# Fitting an antibody to bacterial polyribonucleotide nucleotidyltransferase

A phenylalanine sits on a loop of bacterial polyribonucleotide nucleotidyltransferase, beside an aspartate and two leucines. It is the only such ring at the site our antibody Fv covers, where arginines are plentiful.

Target: MIEIQDDGSVTISCVSNEGAQAAKAKIEAITAEVEVGKVYDGTVVRLLDFGAIVNIMPGRDGLLHVSQIANERVNNVADYVKEGQAVRVKVLETDERGKIRLSMKALLEQQNAG

Starting Fv: VH: QVQLQESGPGLVKPSETLSLTCTVSGGSISSGSHWWGWIRQPPGKGLEWIGSILVGGSTDYNPSLKSRVTISVDTSKNQFSLKMNSMTAADTAVYYCARKASLEDLGGGGSTAGAFGYWGQGTLVTVSS VL: QSALTQPPSVSGAPGQRVAISCTGSSASISKYDPVHWYQQLPRTAPKLLIYGDSNRPSGVPDRFSGSQSGTSASLVITGLQPEDEADYFCQSVDLREAAKVFGTGTKVTVL

Every structure and binding verdict here is computed, not measured. Numbering runs sequentially along each chain, without an antibody scheme. Each round mutates the parent, the best design so far.

## The two flanks of the site

Round 1. What would you expect from light-chain Y32→F with light-chain K100→S?

Result: Expect weaker binding, likely. In the parent, Y32 rests against target L92, E93 and R101, while K100 salt-bridges target D49 and lies against that phenylalanine, F50. The variant cannot be placed reliably, and neither mutation can be singled out.

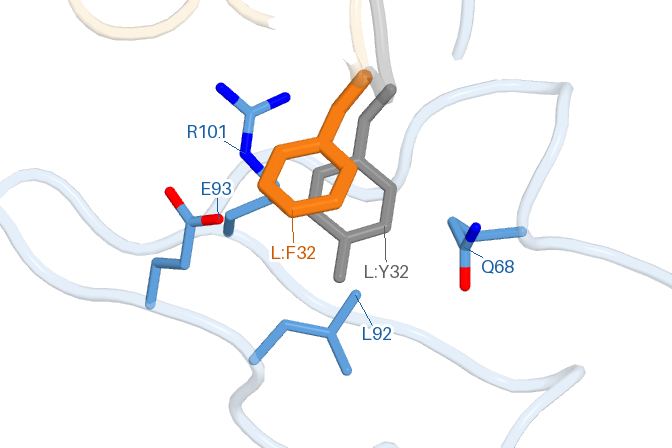
Light-chain Y32→F overlaid on the parent's pose near target L92, E93 and R101, with the old side chain gray, the new one orange and target residues blue. Here and below, any dashes link polar atoms that lie close in one sampled model; a bond that most other predictions lack is treated as absent in the text.

Round 2. What does heavy-chain D60→S do to the strength of the complex?

Result: Strengthens it, by prediction, and this becomes the parent. The CDR-H2 aspartate salt-bridges target R46 and presses on L48, whereas serine only grazes L47 and L48. Perhaps crowding a charge against leucine costs more than the bridge repays. Light-chain S30 also gains a hydrogen bond to target R101.

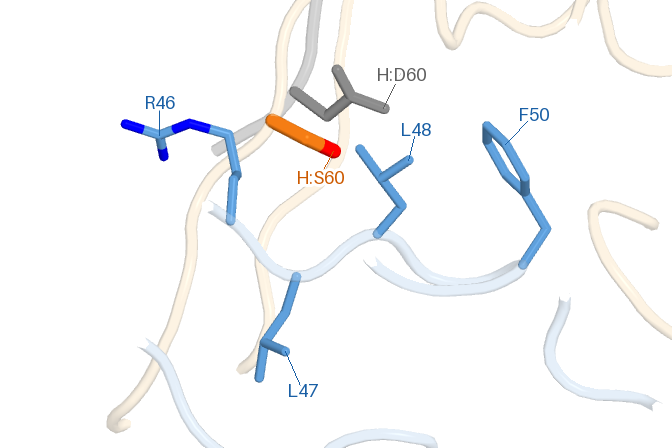
Heavy-chain D60→S beside target R46, L47 and L48.

Round 3. Does light-chain D33→Y make a better or a worse binder?

Result: A much worse binder, the model predicts. This CDR-L1 aspartate forms a salt bridge with target R101. Tyrosine leans on target H65 and R101 without offering a countercharge, and light-chain S30 and L95 lose their contacts with that arginine too.

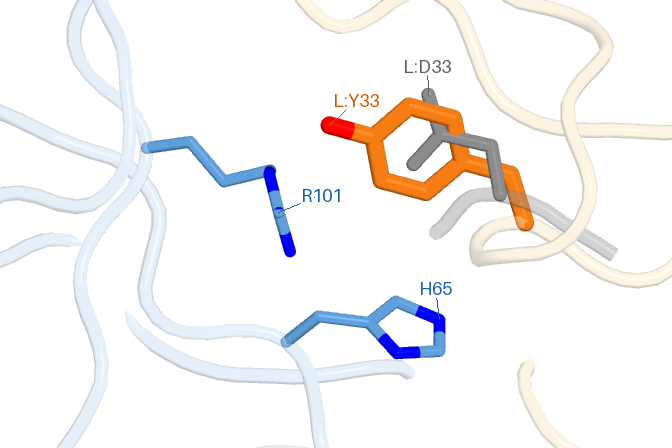
Light-chain D33→Y with target H65 and R101.

## The heavy-chain loops and nearby light-chain positions

Round 4. With heavy-chain W35→Y and S58→G, does the variant hold on as well as before?

Result: No, its predicted hold is far weaker. In the parent, W35 in CDR-H1 covers target L47, L48 and D49 and hydrogen-bonds to N76, while S58 bonds to target E83. No dependable pose emerges, and either substitution could be responsible.

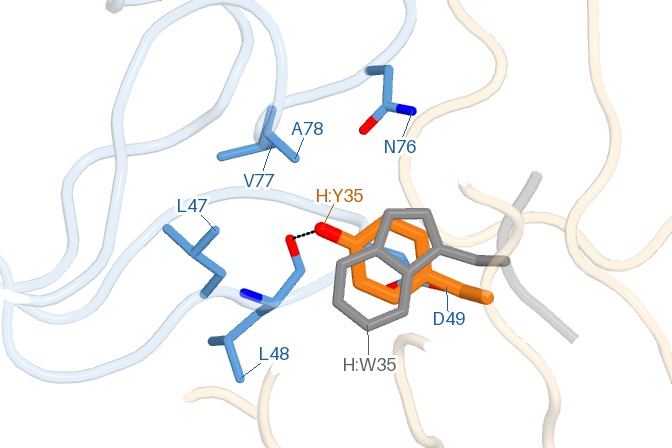
Heavy-chain W35→Y near target L47, L48, D49 and N76.

Round 5. What would you expect from heavy-chain L54→D?

Result: Expect roughly unchanged binding, so the parent stays. The CDR-H2 leucine only brushes target N76 and A78, while aspartate hydrogen-bonds to N76. Heavy-chain S33 gains bonds too, but S58 loses its bond to target E83, so the changes may cancel.

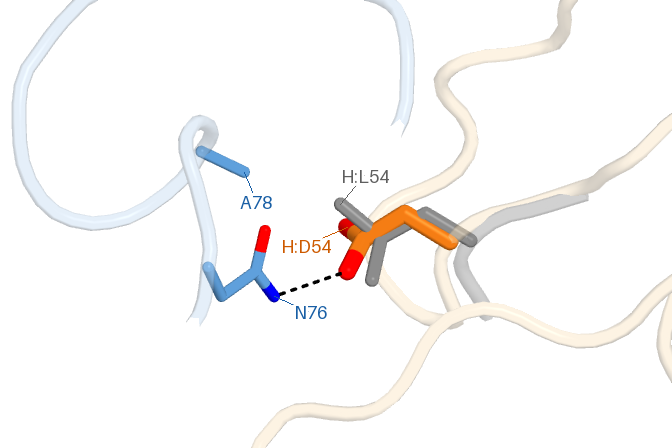
Heavy-chain L54→D beside target N76 and A78.

Round 6. What do heavy-chain T59→I and light-chain S26→D do to the complex?

Result: Nothing notable to its predicted strength, and neither is kept. Position 59 bonds to target R46 through its backbone, which isoleucine does equally well. Position 26 trades a backbone hydrogen bond to target K99 for a salt bridge with R97.

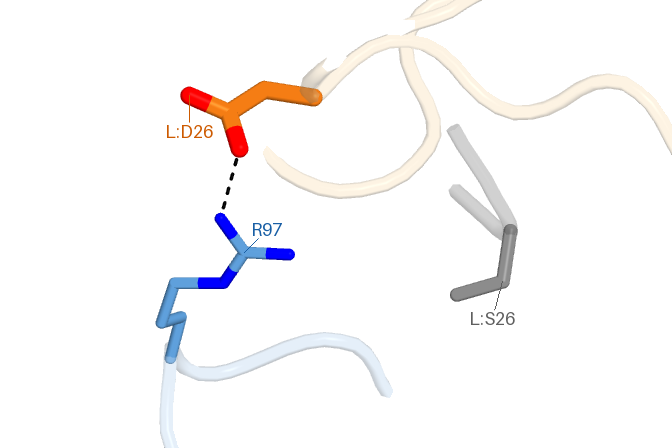
Light-chain S26→D near target R97, with the parent overlaid on the new pose.

Round 7. Do heavy-chain G108→N and light-chain K100→N make a better or a worse binder?

Result: Neither; predicted binding stays comparable, and the parent remains. Position 108 skims target R73 either way. Light-chain N100 replaces the salt bridge to target D49 with a hydrogen bond and still lies against F50. With heavy-chain S52 and G114 also bonding to D49, a neutral polar partner seems sufficient.

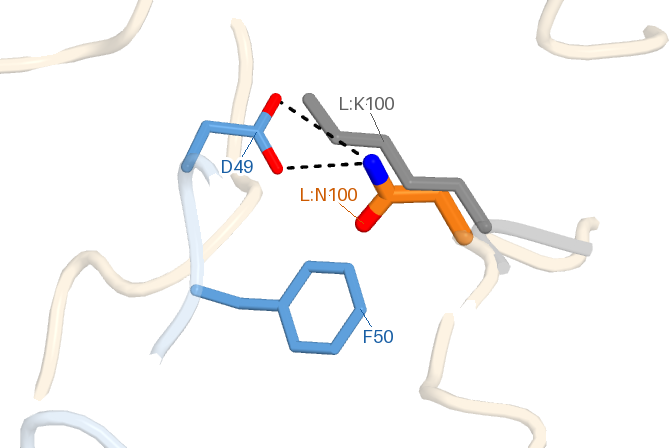
Light-chain K100→N with target D49 and F50.

## Along CDR-L3 and CDR-H2

Round 8. Does the light-chain L95→K variant hold on as well as before?

Result: No, it is predicted to hold on far less well. The CDR-L3 leucine nestles against target L63, K99 and R101. Lysine still reaches L63 and also touches H65, but it brings a positive charge close to R101, where repulsion is the likely penalty.

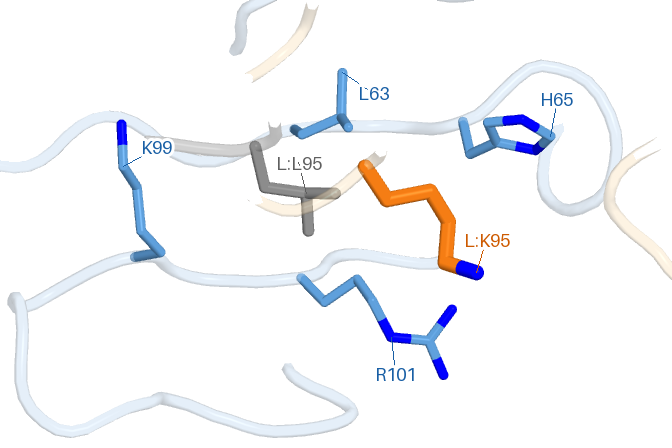
Light-chain L95→K among target L63, H65, K99 and R101.

Round 9. What would you expect from heavy-chain S60→I?

Result: Expect much weaker binding. Serine makes only glancing contact with target L47 and L48, and the isoleucine variant has no trustworthy pose. Since serine also outdoes aspartate here, small size may matter more than a greasy match to the leucines.

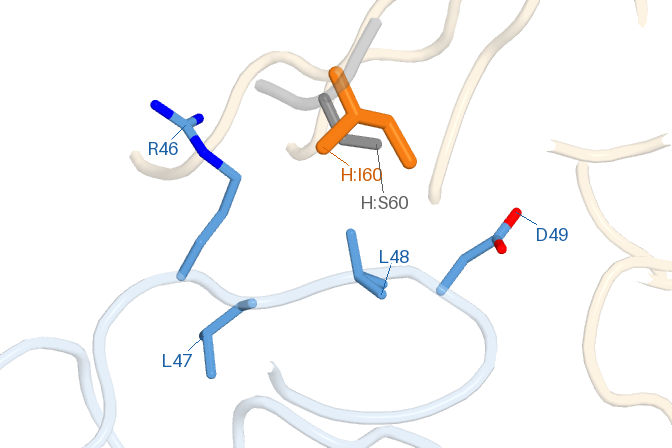
Heavy-chain S60→I near target R46, L47, L48 and D49.

Round 10. What do heavy-chain S58→E and light-chain S30→I do to the complex?

Result: They weaken it greatly, in the prediction. The parent's serines hydrogen-bond to target E83 and R101, respectively. Glutamate could repel E83, and isoleucine has no hydroxyl for R101, but the pose is too uncertain to check either idea.

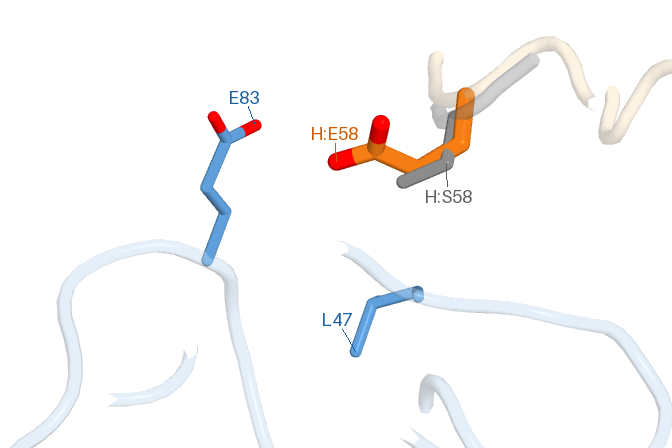
Heavy-chain S58→E near target L47 and E83.

## The light-chain face

Round 11. Do light-chain Y32→F and D33→Y make a better or a worse binder?

Result: A worse binder, as modelled. F32 keeps contact with target R101 but lets go of L92 and E93. Y33 gives up the R101 salt bridge and finds no lasting partner. The drop is milder than with D33→Y alone, which the contacts do not explain.

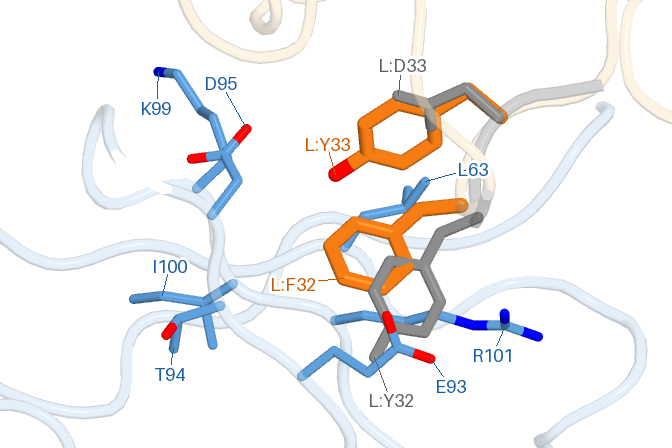
Light-chain Y32→F and D33→Y near target E93, K99 and R101, with the parent overlaid on the new pose.

Round 12. With heavy-chain G108→A and light-chain Y32→R, does the variant hold on as well as before?

Result: No, the computed hold is far weaker. A108 loses glycine's faint contact with target R73. R32 abandons target L92, E93 and R101, making just a backbone bond to H65, and the light-chain D33 salt bridge disappears. Another positive charge near target R101 is a plausible cause, though it is not tested alone.

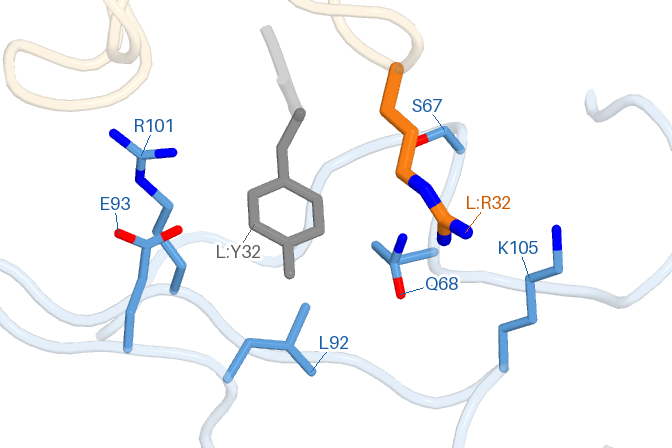
Light-chain Y32→R near target L92, E93, R101 and K105.

Round 13. What would you expect from light-chain K100→R?

Result: Expect much weaker binding, likely. Arginine preserves the salt bridge to target D49 but loses the contact with F50, and light-chain R96 loses its bridge to target D95. Both lysine and asparagine touch F50, suggesting that fit against the ring matters more than charge.

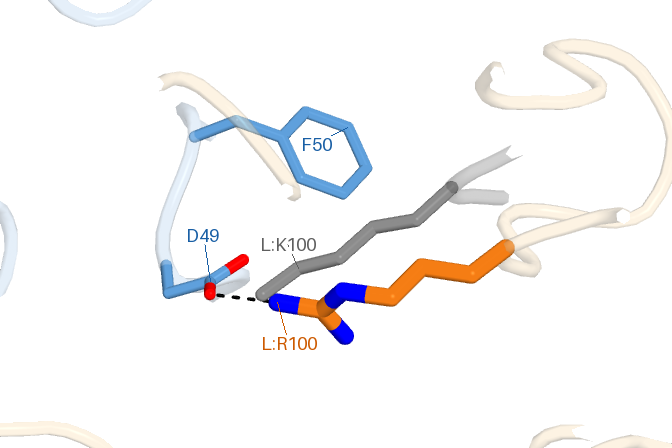
Light-chain K100→R with target D49 and F50.

Round 14. What does light-chain Y32→D do to the strength of the complex?

Result: Strengthens it, by prediction, giving a new parent. Aspartate leaves tyrosine's partners, target L92, E93 and R101, to settle against S67. Light-chain L95 picks up target H65, and heavy-chain S58 engages target L47. A small acid may suit this basic neighborhood, although it forms no salt bridge.

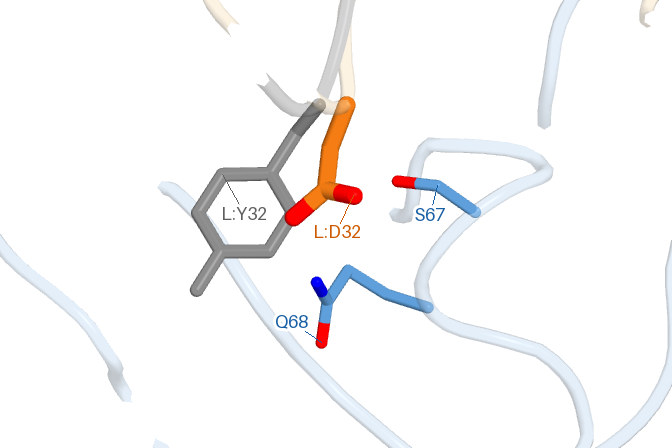
Light-chain Y32→D beside target S67 and Q68, with the parent overlaid on the new pose.

## The leucine patch and the target's loops

Round 15. Does heavy-chain W35→F make a better or a worse binder?

Result: Neither; it is predicted to stay comparable, and tryptophan remains. Phenylalanine covers the same target L47, L48 and D49, so a smaller ring seems enough. That casts some suspicion on S58→G in round 4, though tyrosine's hydroxyl and the different parent leave the matter open.

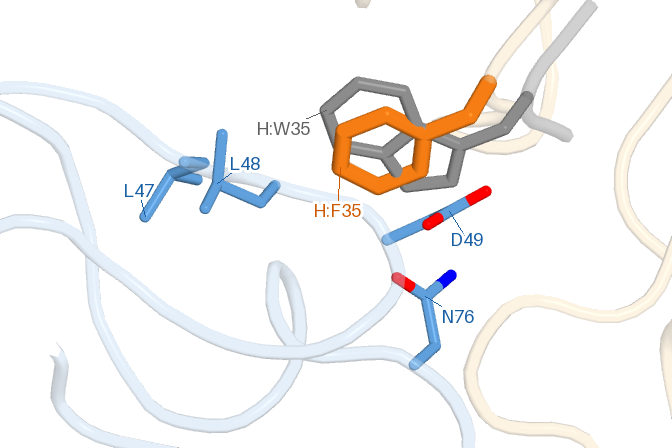
Heavy-chain W35→F against target L47, L48 and D49.

Round 16. Does the light-chain E97→P variant hold on as well as before?

Result: No, it is expected to hold on far less well. The glutamate salt-bridges target R97, while proline makes no stable contact. The binder shifts, pulling light-chain D32 off target S67, and a regained bridge between light-chain D33 and target R101 does not compensate. Both the lost charge and proline's constraint on CDR-L3 may contribute.

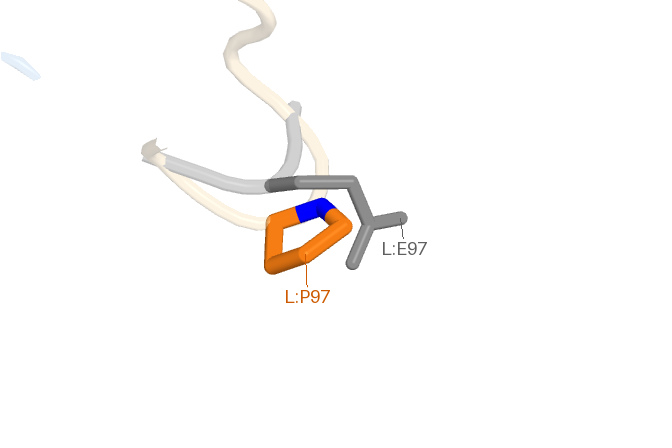
Light-chain E97→P with the parent overlaid on the new pose and no target residue close enough to draw.

Round 17. What would you expect from heavy-chain G57→A with G109→D?

Result: Expect stronger binding, probably, and both are kept. A57 just reaches target E83, where glycine has no steady contact. D109 retains glycine's backbone bond to target R73, and heavy-chain S60 now rests against target R46. An acid near R73 or stiffer loops could help, but neither mutation is tested separately.

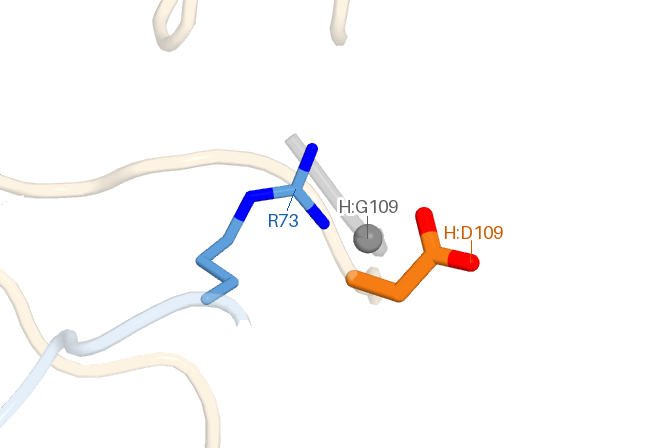
Heavy-chain G109→D beside target R73.

## What this target wants

The best design carries heavy-chain G57→A, D60→S and G109→D with light-chain Y32→D. It has a confidently modelled interface and is predicted to bind far better than the starting Fv.

Final Fv: VH: QVQLQESGPGLVKPSETLSLTCTVSGGSISSGSHWWGWIRQPPGKGLEWIGSILVGASTSYNPSLKSRVTISVDTSKNQFSLKMNSMTAADTAVYYCARKASLEDLGGDGSTAGAFGYWGQGTLVTVSS VL: QSALTQPPSVSGAPGQRVAISCTGSSASISKDDPVHWYQQLPRTAPKLLIYGDSNRPSGVPDRFSGSQSGTSASLVITGLQPEDEADYFCQSVDLREAAKVFGTGTKVTVL

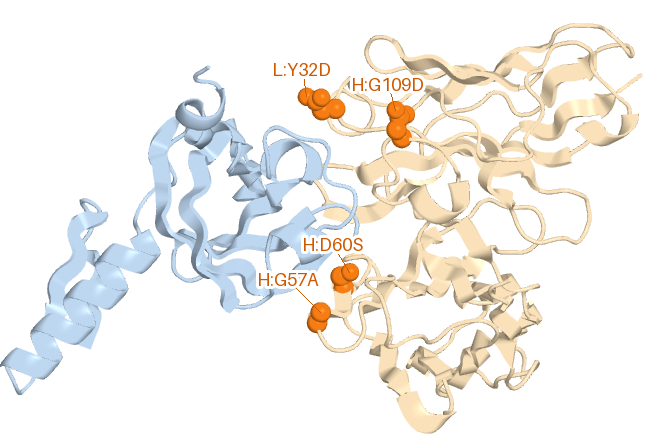
The final complex, with the target pale blue, the binder pale orange and the changed side chains as orange spheres.

Around target R46 to D49, the predictions favor tryptophan or phenylalanine at heavy-chain 35 and a small serine at 60. Heavy-chain S58 bonds to target L47 and E83, and both pairs of mutations that replace it fare badly. Heavy-chain A57 and D109 are favored together, with CDR-H3 gripping target R73 and N75 largely through backbone bonds.

At target D49 and F50, they favor a light-chain residue 100 that pairs with the acid while touching the ring. Lysine does both, as does asparagine in the one combination tried.

Toward target R97 and R101, they favor leucine at light-chain 95 and acids at 32, 33 and 97, although the final pose lacks the D33 salt bridge. They argue against added positive charge near target R101, and against heavy-chain I60 and light-chain Y33, P97 and R100.